# Designing a nanobody against ribosome modulation factor

The target is *Pseudomonas* ribosome modulation factor, a small protein that helps put ribosomes into hibernation. The site spans its extended N-terminal loop and nearby helical surfaces.

Target sequence: MAVDLPIPAPSGFDCWNRSLQGAFKKGVLAFLDGKPVSDCPYRDKRKDDGRLSWSRSYITAWHSGYQHCQRQQEAASE

Starting nanobody: QVQLVESGGGLVQPGRSLRLSCAASGYSGNIILMAWYRQAPGKQRELVASILRNGNTYYADSVKGRFTISRDNGKNTVYLQMNSLKPEDTAVYYCNVNMRNYWGQGTQVTVSS

The two are predicted to dock like this:
Amino acid sequence: MAVDLPIPAPSGFDCWNRSLQGAFKKGVLAFLDGKPVSDCPYRDKRKDDGRLSWSRSYITAWHSGYQHCQRQQEAASE
Amino acid sequence: QVQLVESGGGLVQPGRSLRLSCAASGYSGNIILMAWYRQAPGKQRELVASILRNGNTYYADSVKGRFTISRDNGKNTVYLQMNSLKPEDTAVYYCNVNMRNYWGQGTQVTVSS
């Protein structure tokens, strides 16, 4: 499968690490599958020591993918 | 269960046109995104064009202005109008739906003098 998305990629996407690109793609796939935004598989992991973990970056990437694809599909004349 | 049937390929001279079709059947759910990919010998499969259910399109730079993707939502069918064909367009063309890992046999396009 090609690394590039079959929709316009966000600015700087090629410079994201592969794990964040993967989270973005999972968000796109969730939208295409008709899943609600609440299906995000990533959770904030601050409970162990109260500090934020990398999970916030994955949550953000996933939501960005979901919303980016949604905006492309819902784009209408202004 | 899901079937993707590509057609319309052939052997043509440079500068000529072809129109590809792909019918999707057996897919449960809405087909929001339809796409064409191609794979030339010795190369990785690459995106050619895509179209969303609302009609928004996206094209690889190498085909912009020459290829036009369209779809018939009532038939779950996607088309690729390929104009001004070049030898570099020689490949097996595959359609795809919703970024799923389902692939048909593809249709061969050969552009040669």

All structures and effects on binding here are a computer model's informed guesses, not measurements. Numbering is sequential along each chain, not by an antibody scheme. Replaced residues are always the binder's, and their partners are marked as the target's. Each mutant is made from, and compared with, the baseline: the best design so far.

## Around the target's N-terminal loop

Q: Leu33 touches target Pro6 and Leu32, while Tyr58 lies along target Pro6, Ile7 and Pro8. What happens with phenylalanine in place of Leu33 and isoleucine in place of Tyr58?

A: Predicted binding is much weaker, with no reliable placement. The ring may crowd position 33, though either replacement could be responsible.

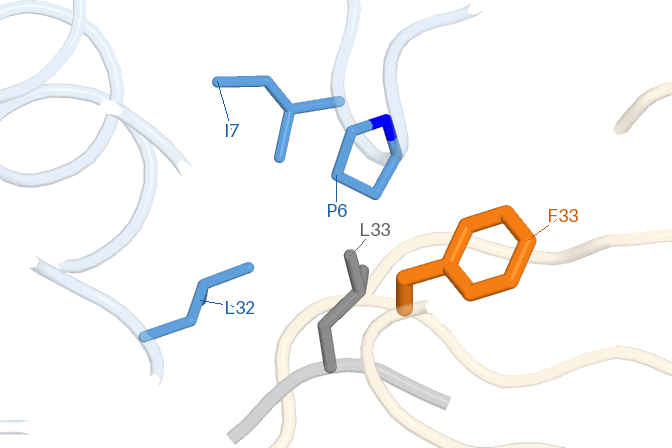
Phenylalanine in place of Leu33 near target Pro6, Ile7 and Leu32, with the old side chain gray, the new orange and the target blue. The close-ups each come from a single predicted structure, whose polar contacts are dashed; the text follows the consensus of the predictions, so the two can differ.

Q: Met99 contacts target Pro6, Val28, Leu29 and Leu32. What about phenylalanine in its place, with asparagine in place of Tyr58?

A: This mutant is predicted to bind more tightly and becomes the baseline. Phe99 touches target Met1, Val3, Leu5, Pro6, Lys25 and Leu29, and Asn58 hydrogen-bonds to the target's Pro6 backbone. The binder's framework Tyr37 and Trp103 also reach the loop. The ring plausibly fills a greasy hollow between loop and helix, although both replacements may contribute.

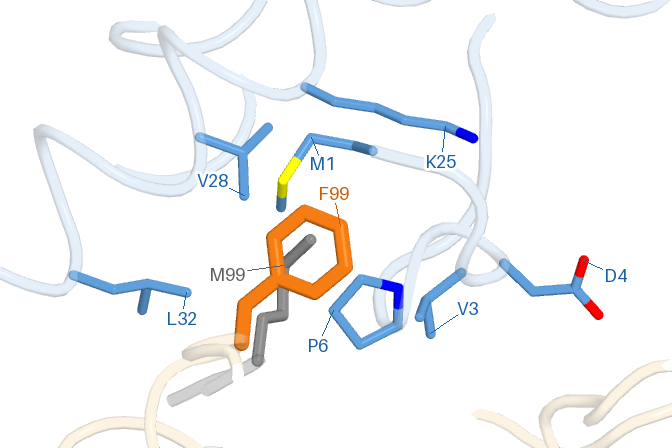
Phenylalanine in place of Met99 among target Met1, Val3, Pro6 and Lys25.

## CDR3 and its neighbours

Q: Asn56 and Asn98 hydrogen-bond to the backbone of target Gln72 and Leu32, respectively. How does glycine in place of Asn56 fare, with serine in place of Asn98?

A: It is expected to be a far weaker binder. No dependable complex emerges, so contacts cannot explain why.

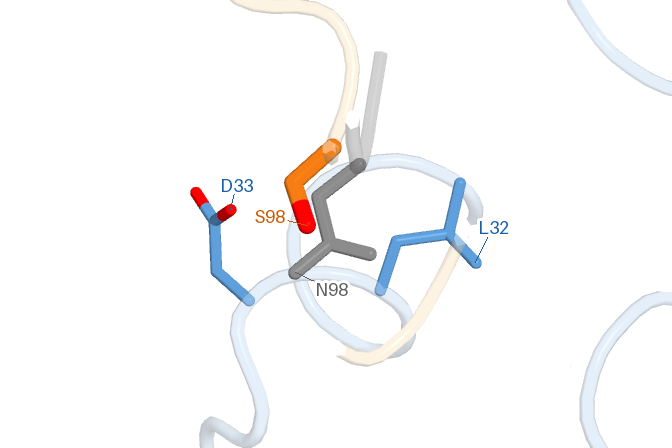
Serine in place of Asn98 beside target Leu32 and Asp33.

Q: Asn58 bonds to target Pro6, and Phe99 occupies the hollow. Suppose we put serine in place of Asn58 and glycine in place of Phe99?

A: The pair is predicted to destabilize the complex greatly. Ser58 lacks the hydrogen bond, Gly99 only grazes the target, and binder Tyr37 loses target Val3 and Asp4. Emptying the hollow probably loosens the loop.

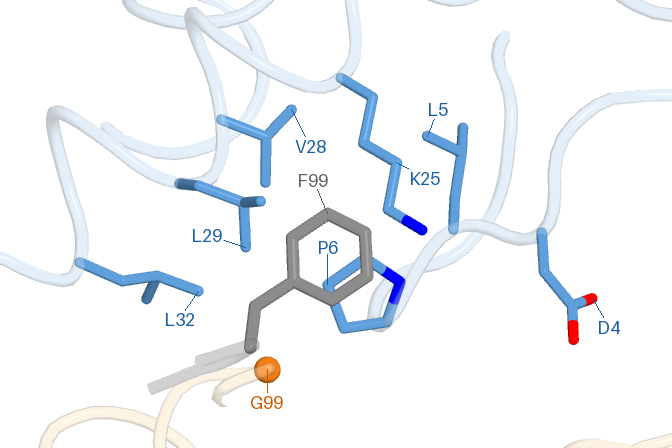
Glycine in place of Phe99 near target Pro6, Leu29 and Leu32.

Q: Ser50 bonds to target Pro6, and Arg100 forms a salt bridge with target Asp33. What of phenylalanine in place of Ser50, tyrosine in place of Arg100, and isoleucine in place of both Asn98 and Phe99?

A: This mutant is predicted to bind much worse and has no settled position. Losing polar anchors may outweigh the added hydrophobic surface.

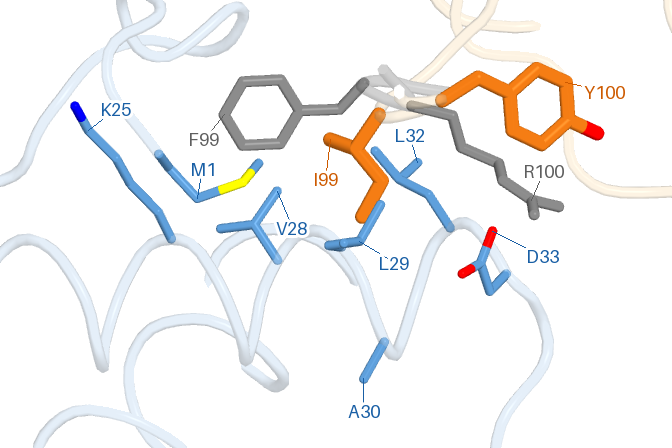
Isoleucine in place of Phe99 and tyrosine in place of Arg100, overlaid on the baseline pose near target Leu29 and Asp33.

Q: Arg53 only brushes target Gln73. What follows from glutamine in its place, glutamate in place of Leu33, isoleucine in place of Asn58 and asparagine in place of the salt-bridging Arg100?

A: Predicted binding weakens sharply. The nanobody shifts, bringing Asn100 to target Pro10 and Ser11, and Glu33 finds no steady partner. A charge probably suits position 33's oily surroundings poorly.

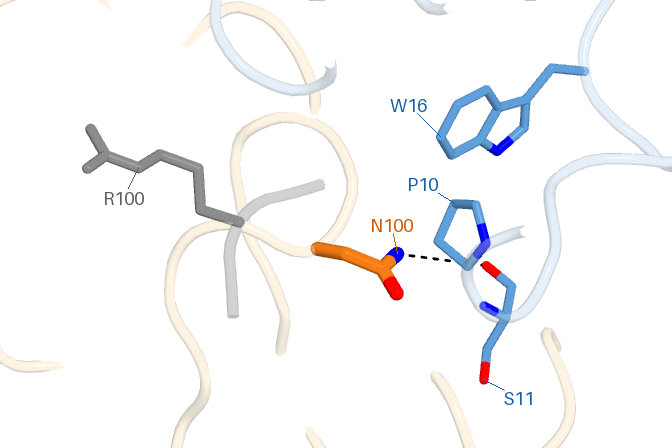
Asparagine in place of Arg100 near target Pro10 and Ser11, with the old binder overlaid on the new pose.

Q: Leu52 rests against target Gln72 and Gln73. What about methionine in its place, tyrosine in place of Asn56, aspartate in place of Asn58 and proline in place of Phe99?

A: The mutant is predicted to bind far more weakly, without a trustworthy pose. Proline may distort CDR3, among other possible causes.

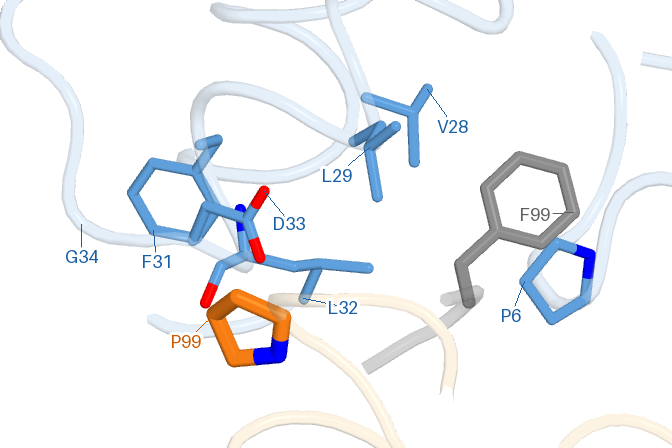
Proline in place of Phe99, overlaid on the baseline pose near target Pro6, Val28 and Leu29.

## CDR2 and the target's glutamines

Q: Tyr27 skims target Leu32 and Asp33. What if aspartate goes in place of both Tyr27 and Ser50, tyrosine in place of Leu52 and serine in place of Asn58?

A: A much weaker binder is expected, and its placement is uncertain. Asp27 might repel target Asp33, and Asp50 is ill suited to bonding with a backbone carbonyl.

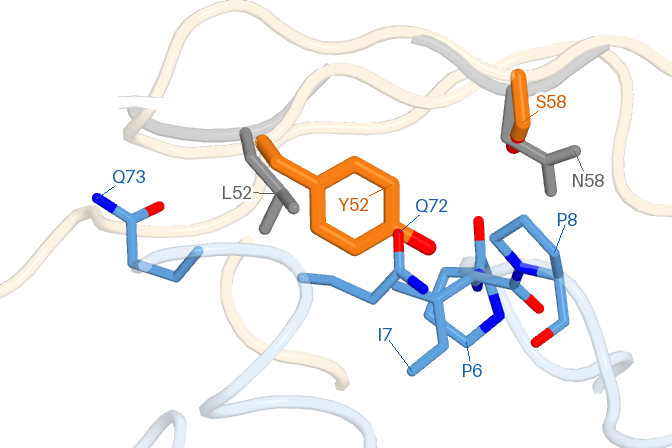
Tyrosine in place of Leu52 and serine in place of Asn58, overlaid on the baseline pose near target Pro8 and Gln72.

Q: Asn54 hydrogen-bonds to the backbone of target Gln72 and Gln73, which Leu52 also touches. How about phenylalanine in place of Leu52 and glycine in place of Asn54?

A: Predicted binding is about unchanged, so the baseline stays. Phe52 additionally reaches target Ile7 and Cys69, while the hydrogen bonds from positions 54 and 58 disappear. Gains and losses may cancel.

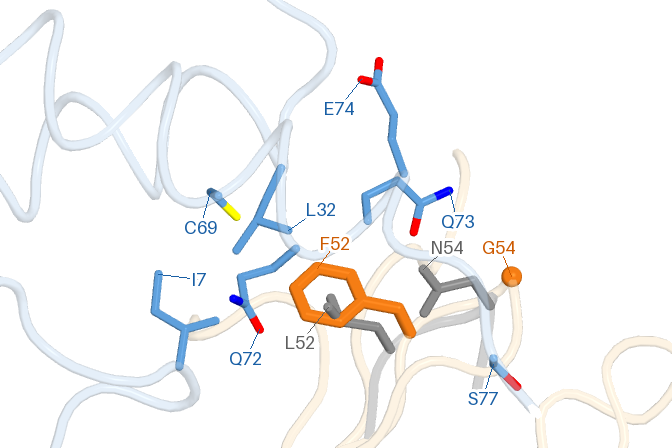
Phenylalanine in place of Leu52 and glycine in place of Asn54 near target Ile7, Cys69 and Gln73.

Q: Ser50, Leu52, Phe99 and Arg100 hold the target's Pro6, glutamines, hollow and Asp33, respectively. What happens with asparagine, glycine, leucine and lysine in their places, in that order?

A: The set is predicted to destabilize the complex severely. The nanobody reorients, with Leu99 against target Phe31 and Cys69 and Lys100 bonding to target Pro6. Similar chemistry at 99 and 100 seemingly cannot preserve the pose when CDR2 also changes.

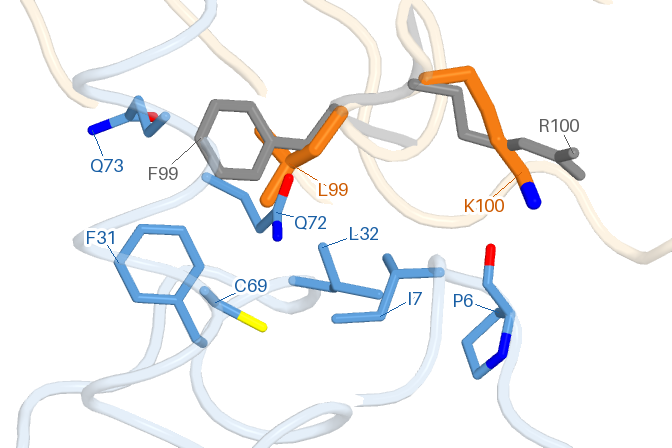
Leucine in place of Phe99 and lysine in place of Arg100 near target Pro6 and Phe31, with the old binder overlaid on the new pose.

Q: Ile32 contacts target Leu32 and Gln73. What about leucine in its place, threonine in place of Tyr27, serine in place of Asn54 and aspartate in place of Asn56?

A: Predicted binding is far weaker. With no credible pose, the cause remains open.

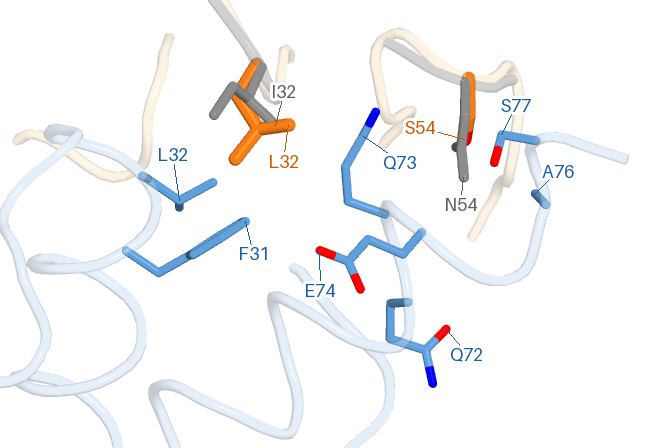
Leucine in place of Ile32 and serine in place of Asn54, overlaid on the baseline pose near target Leu32 and Gln73.

Q: Asn56 and Asn58 both bond to target backbone. What of glutamine in place of Asn56 and valine in place of Asn58?

A: This mutant is predicted to bind much worse and cannot be placed with confidence. Valine's side chain cannot hydrogen-bond, and glutamine may overreach.

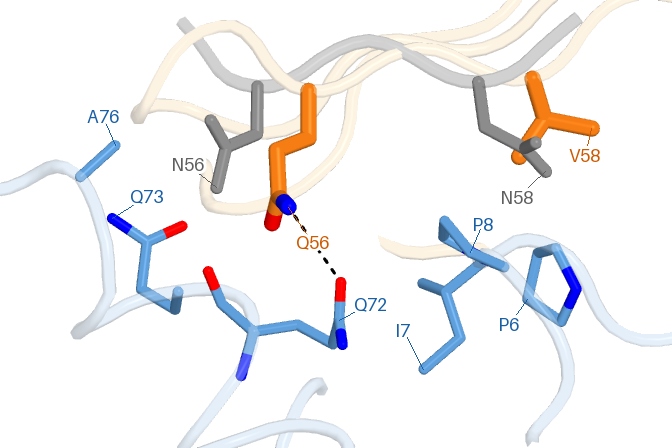
Glutamine in place of Asn56 and valine in place of Asn58 near target Pro6, Pro8 and Gln72.

## The surface around target Pro6

Q: Ile32 and Leu33 both touch target Leu32. What happens with tyrosine in place of Ile32, valine in place of Leu33, histidine in place of Asn58 and asparagine in place of Phe99?

A: It is expected to be a far weaker binder, with no clear docking position. A polar amide probably fits the greasy hollow badly.

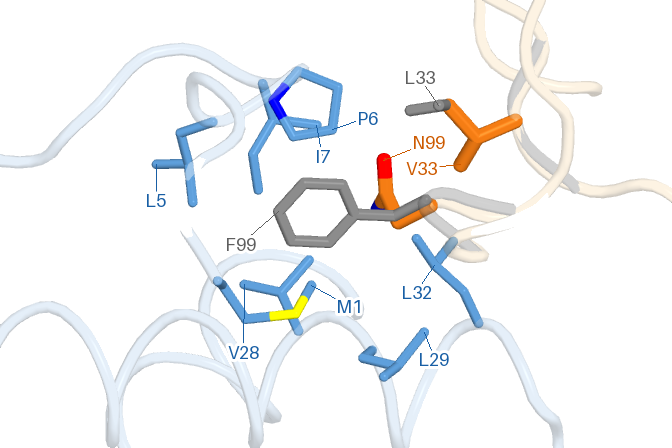
Asparagine in place of Phe99 and valine in place of Leu33, overlaid on the baseline pose near target Pro6 and Leu32.

Q: Asn58 and Phe99 both contact target Pro6. How do isoleucine in place of Asn58 and threonine in place of Phe99 fare?

A: Predicted binding drops steeply. Ile58 touches target Ile7 and Pro8 without the hydrogen bond, Thr99 keeps only target Pro6 and Leu29, and binder Tyr37 releases the loop. As with glycine, a small residue at 99 likely leaves the hollow underfilled.

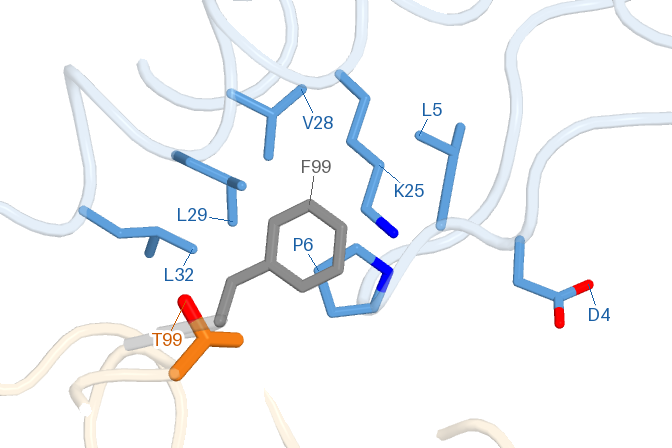
Threonine in place of Phe99 near target Pro6, Lys25 and Leu29.

## Along the target's helices

Q: Leu52, Asn54 and Asn56 meet the target's glutamines, and Asn98 its Leu32. What about phenylalanine in place of Leu52, glycine in place of Asn56, and serine in place of both Asn54 and Asn98?

A: This mutant is predicted to bind better and becomes the baseline. Phe52 spans target Ile7, Gln72 and Gln73, Ser54 touches target Ser77, and Ser98 keeps the bond to target Leu32, though Asn58 loses its bond. Gly56 and Ser98 fared badly as a pair, so context matters: perhaps the ring supplies grip while smaller neighbours let it settle.

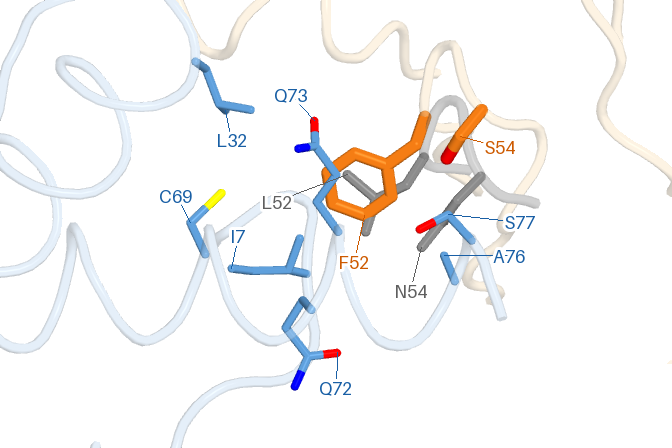
Phenylalanine in place of Leu52 and serine in place of Asn54 near target Ile7, Gln73 and Ser77.

Q: Ile32 and Ser98 now touch target Leu32, and Asn58 target Pro8. What of valine in place of Ile32, isoleucine in place of Phe52, glutamine in place of Asn58 and phenylalanine in place of Ser98?

A: The mutant is predicted to bind far more weakly, with no convincing pose. Losing the ring at 52 or crowding position 98 could be responsible.

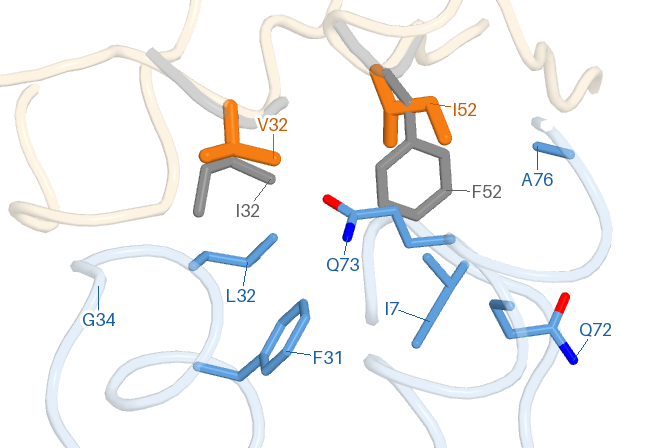
Isoleucine in place of Phe52 and valine in place of Ile32, overlaid on the baseline pose near target Ile7, Leu32 and Gln73.

Q: Gly56 grazes target Ala76, and Asn101 has no steady partner. What happens with isoleucine in place of Gly56 and tyrosine in place of Asn101?

A: Predicted binding is much weaker. Ile56 meets target Ala75, Tyr101 brushes target Met1, and other contacts appear too, so contacts do not explain the decline.

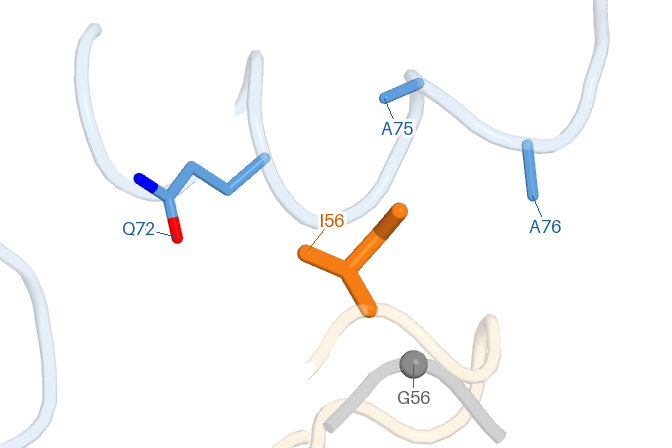
Isoleucine in place of Gly56 near target Gln72, Ala75 and Ala76.

Q: Phe52 links target Ile7 with the glutamines. What about methionine in its place, with lysine in place of the unengaged Asn101?

A: The pair is predicted to destabilize the complex greatly, leaving its geometry uncertain. Flexible methionine may substitute poorly for the ring, though position 101 could also matter.

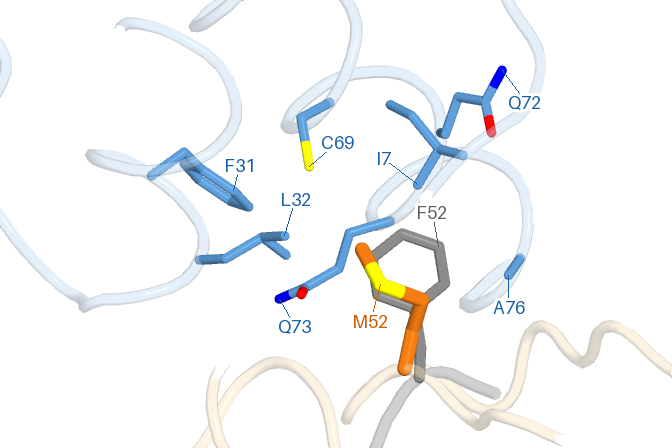
Methionine in place of Phe52 near target Ile7, Gln72 and Gln73.

## What the target asks of a binder

The best design carries Phe52, Ser54, Gly56, Asn58, Ser98 and Phe99. It is predicted to bind far more tightly than the start, with a confidently modelled interface.

Final nanobody: QVQLVESGGGLVQPGRSLRLSCAASGYSGNIILMAWYRQAPGKQRELVASIFRSGGTNYADSVKGRFTISRDNGKNTVYLQMNSLKPEDTAVYYCNVSFRNYWGQGTQVTVSS

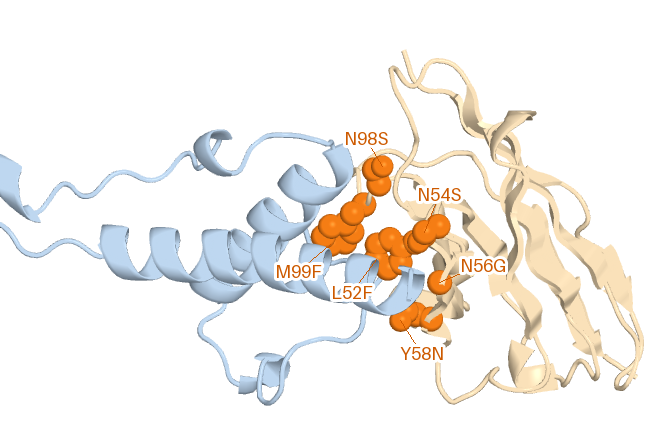
The final complex, with target pale blue, binder pale orange and replaced side chains as orange spheres.

The predictions favor a binder that holds the target's N-terminal loop and helices together. They favor a large hydrophobic side chain at 99, phenylalanine in the best design, and another ring at 52 accompanied by small residues at 54 and 56. The binder's aliphatic Ile32 and Leu33 cover target Leu32, while its framework Tyr37, Leu47 and Trp103 support the loop. Its small polar Ser50 and Ser98 bond to target backbone, Asn58 sits beside target Pro8, and Tyr27 and Arg100 engage target Asp33.

The predictions disfavor small or polar residues at 99, bulk at 50 or 98, charge at 33, and giving up Arg100. Because every mutant combines replacements, these preferences are inferences that depend on the neighbouring residues.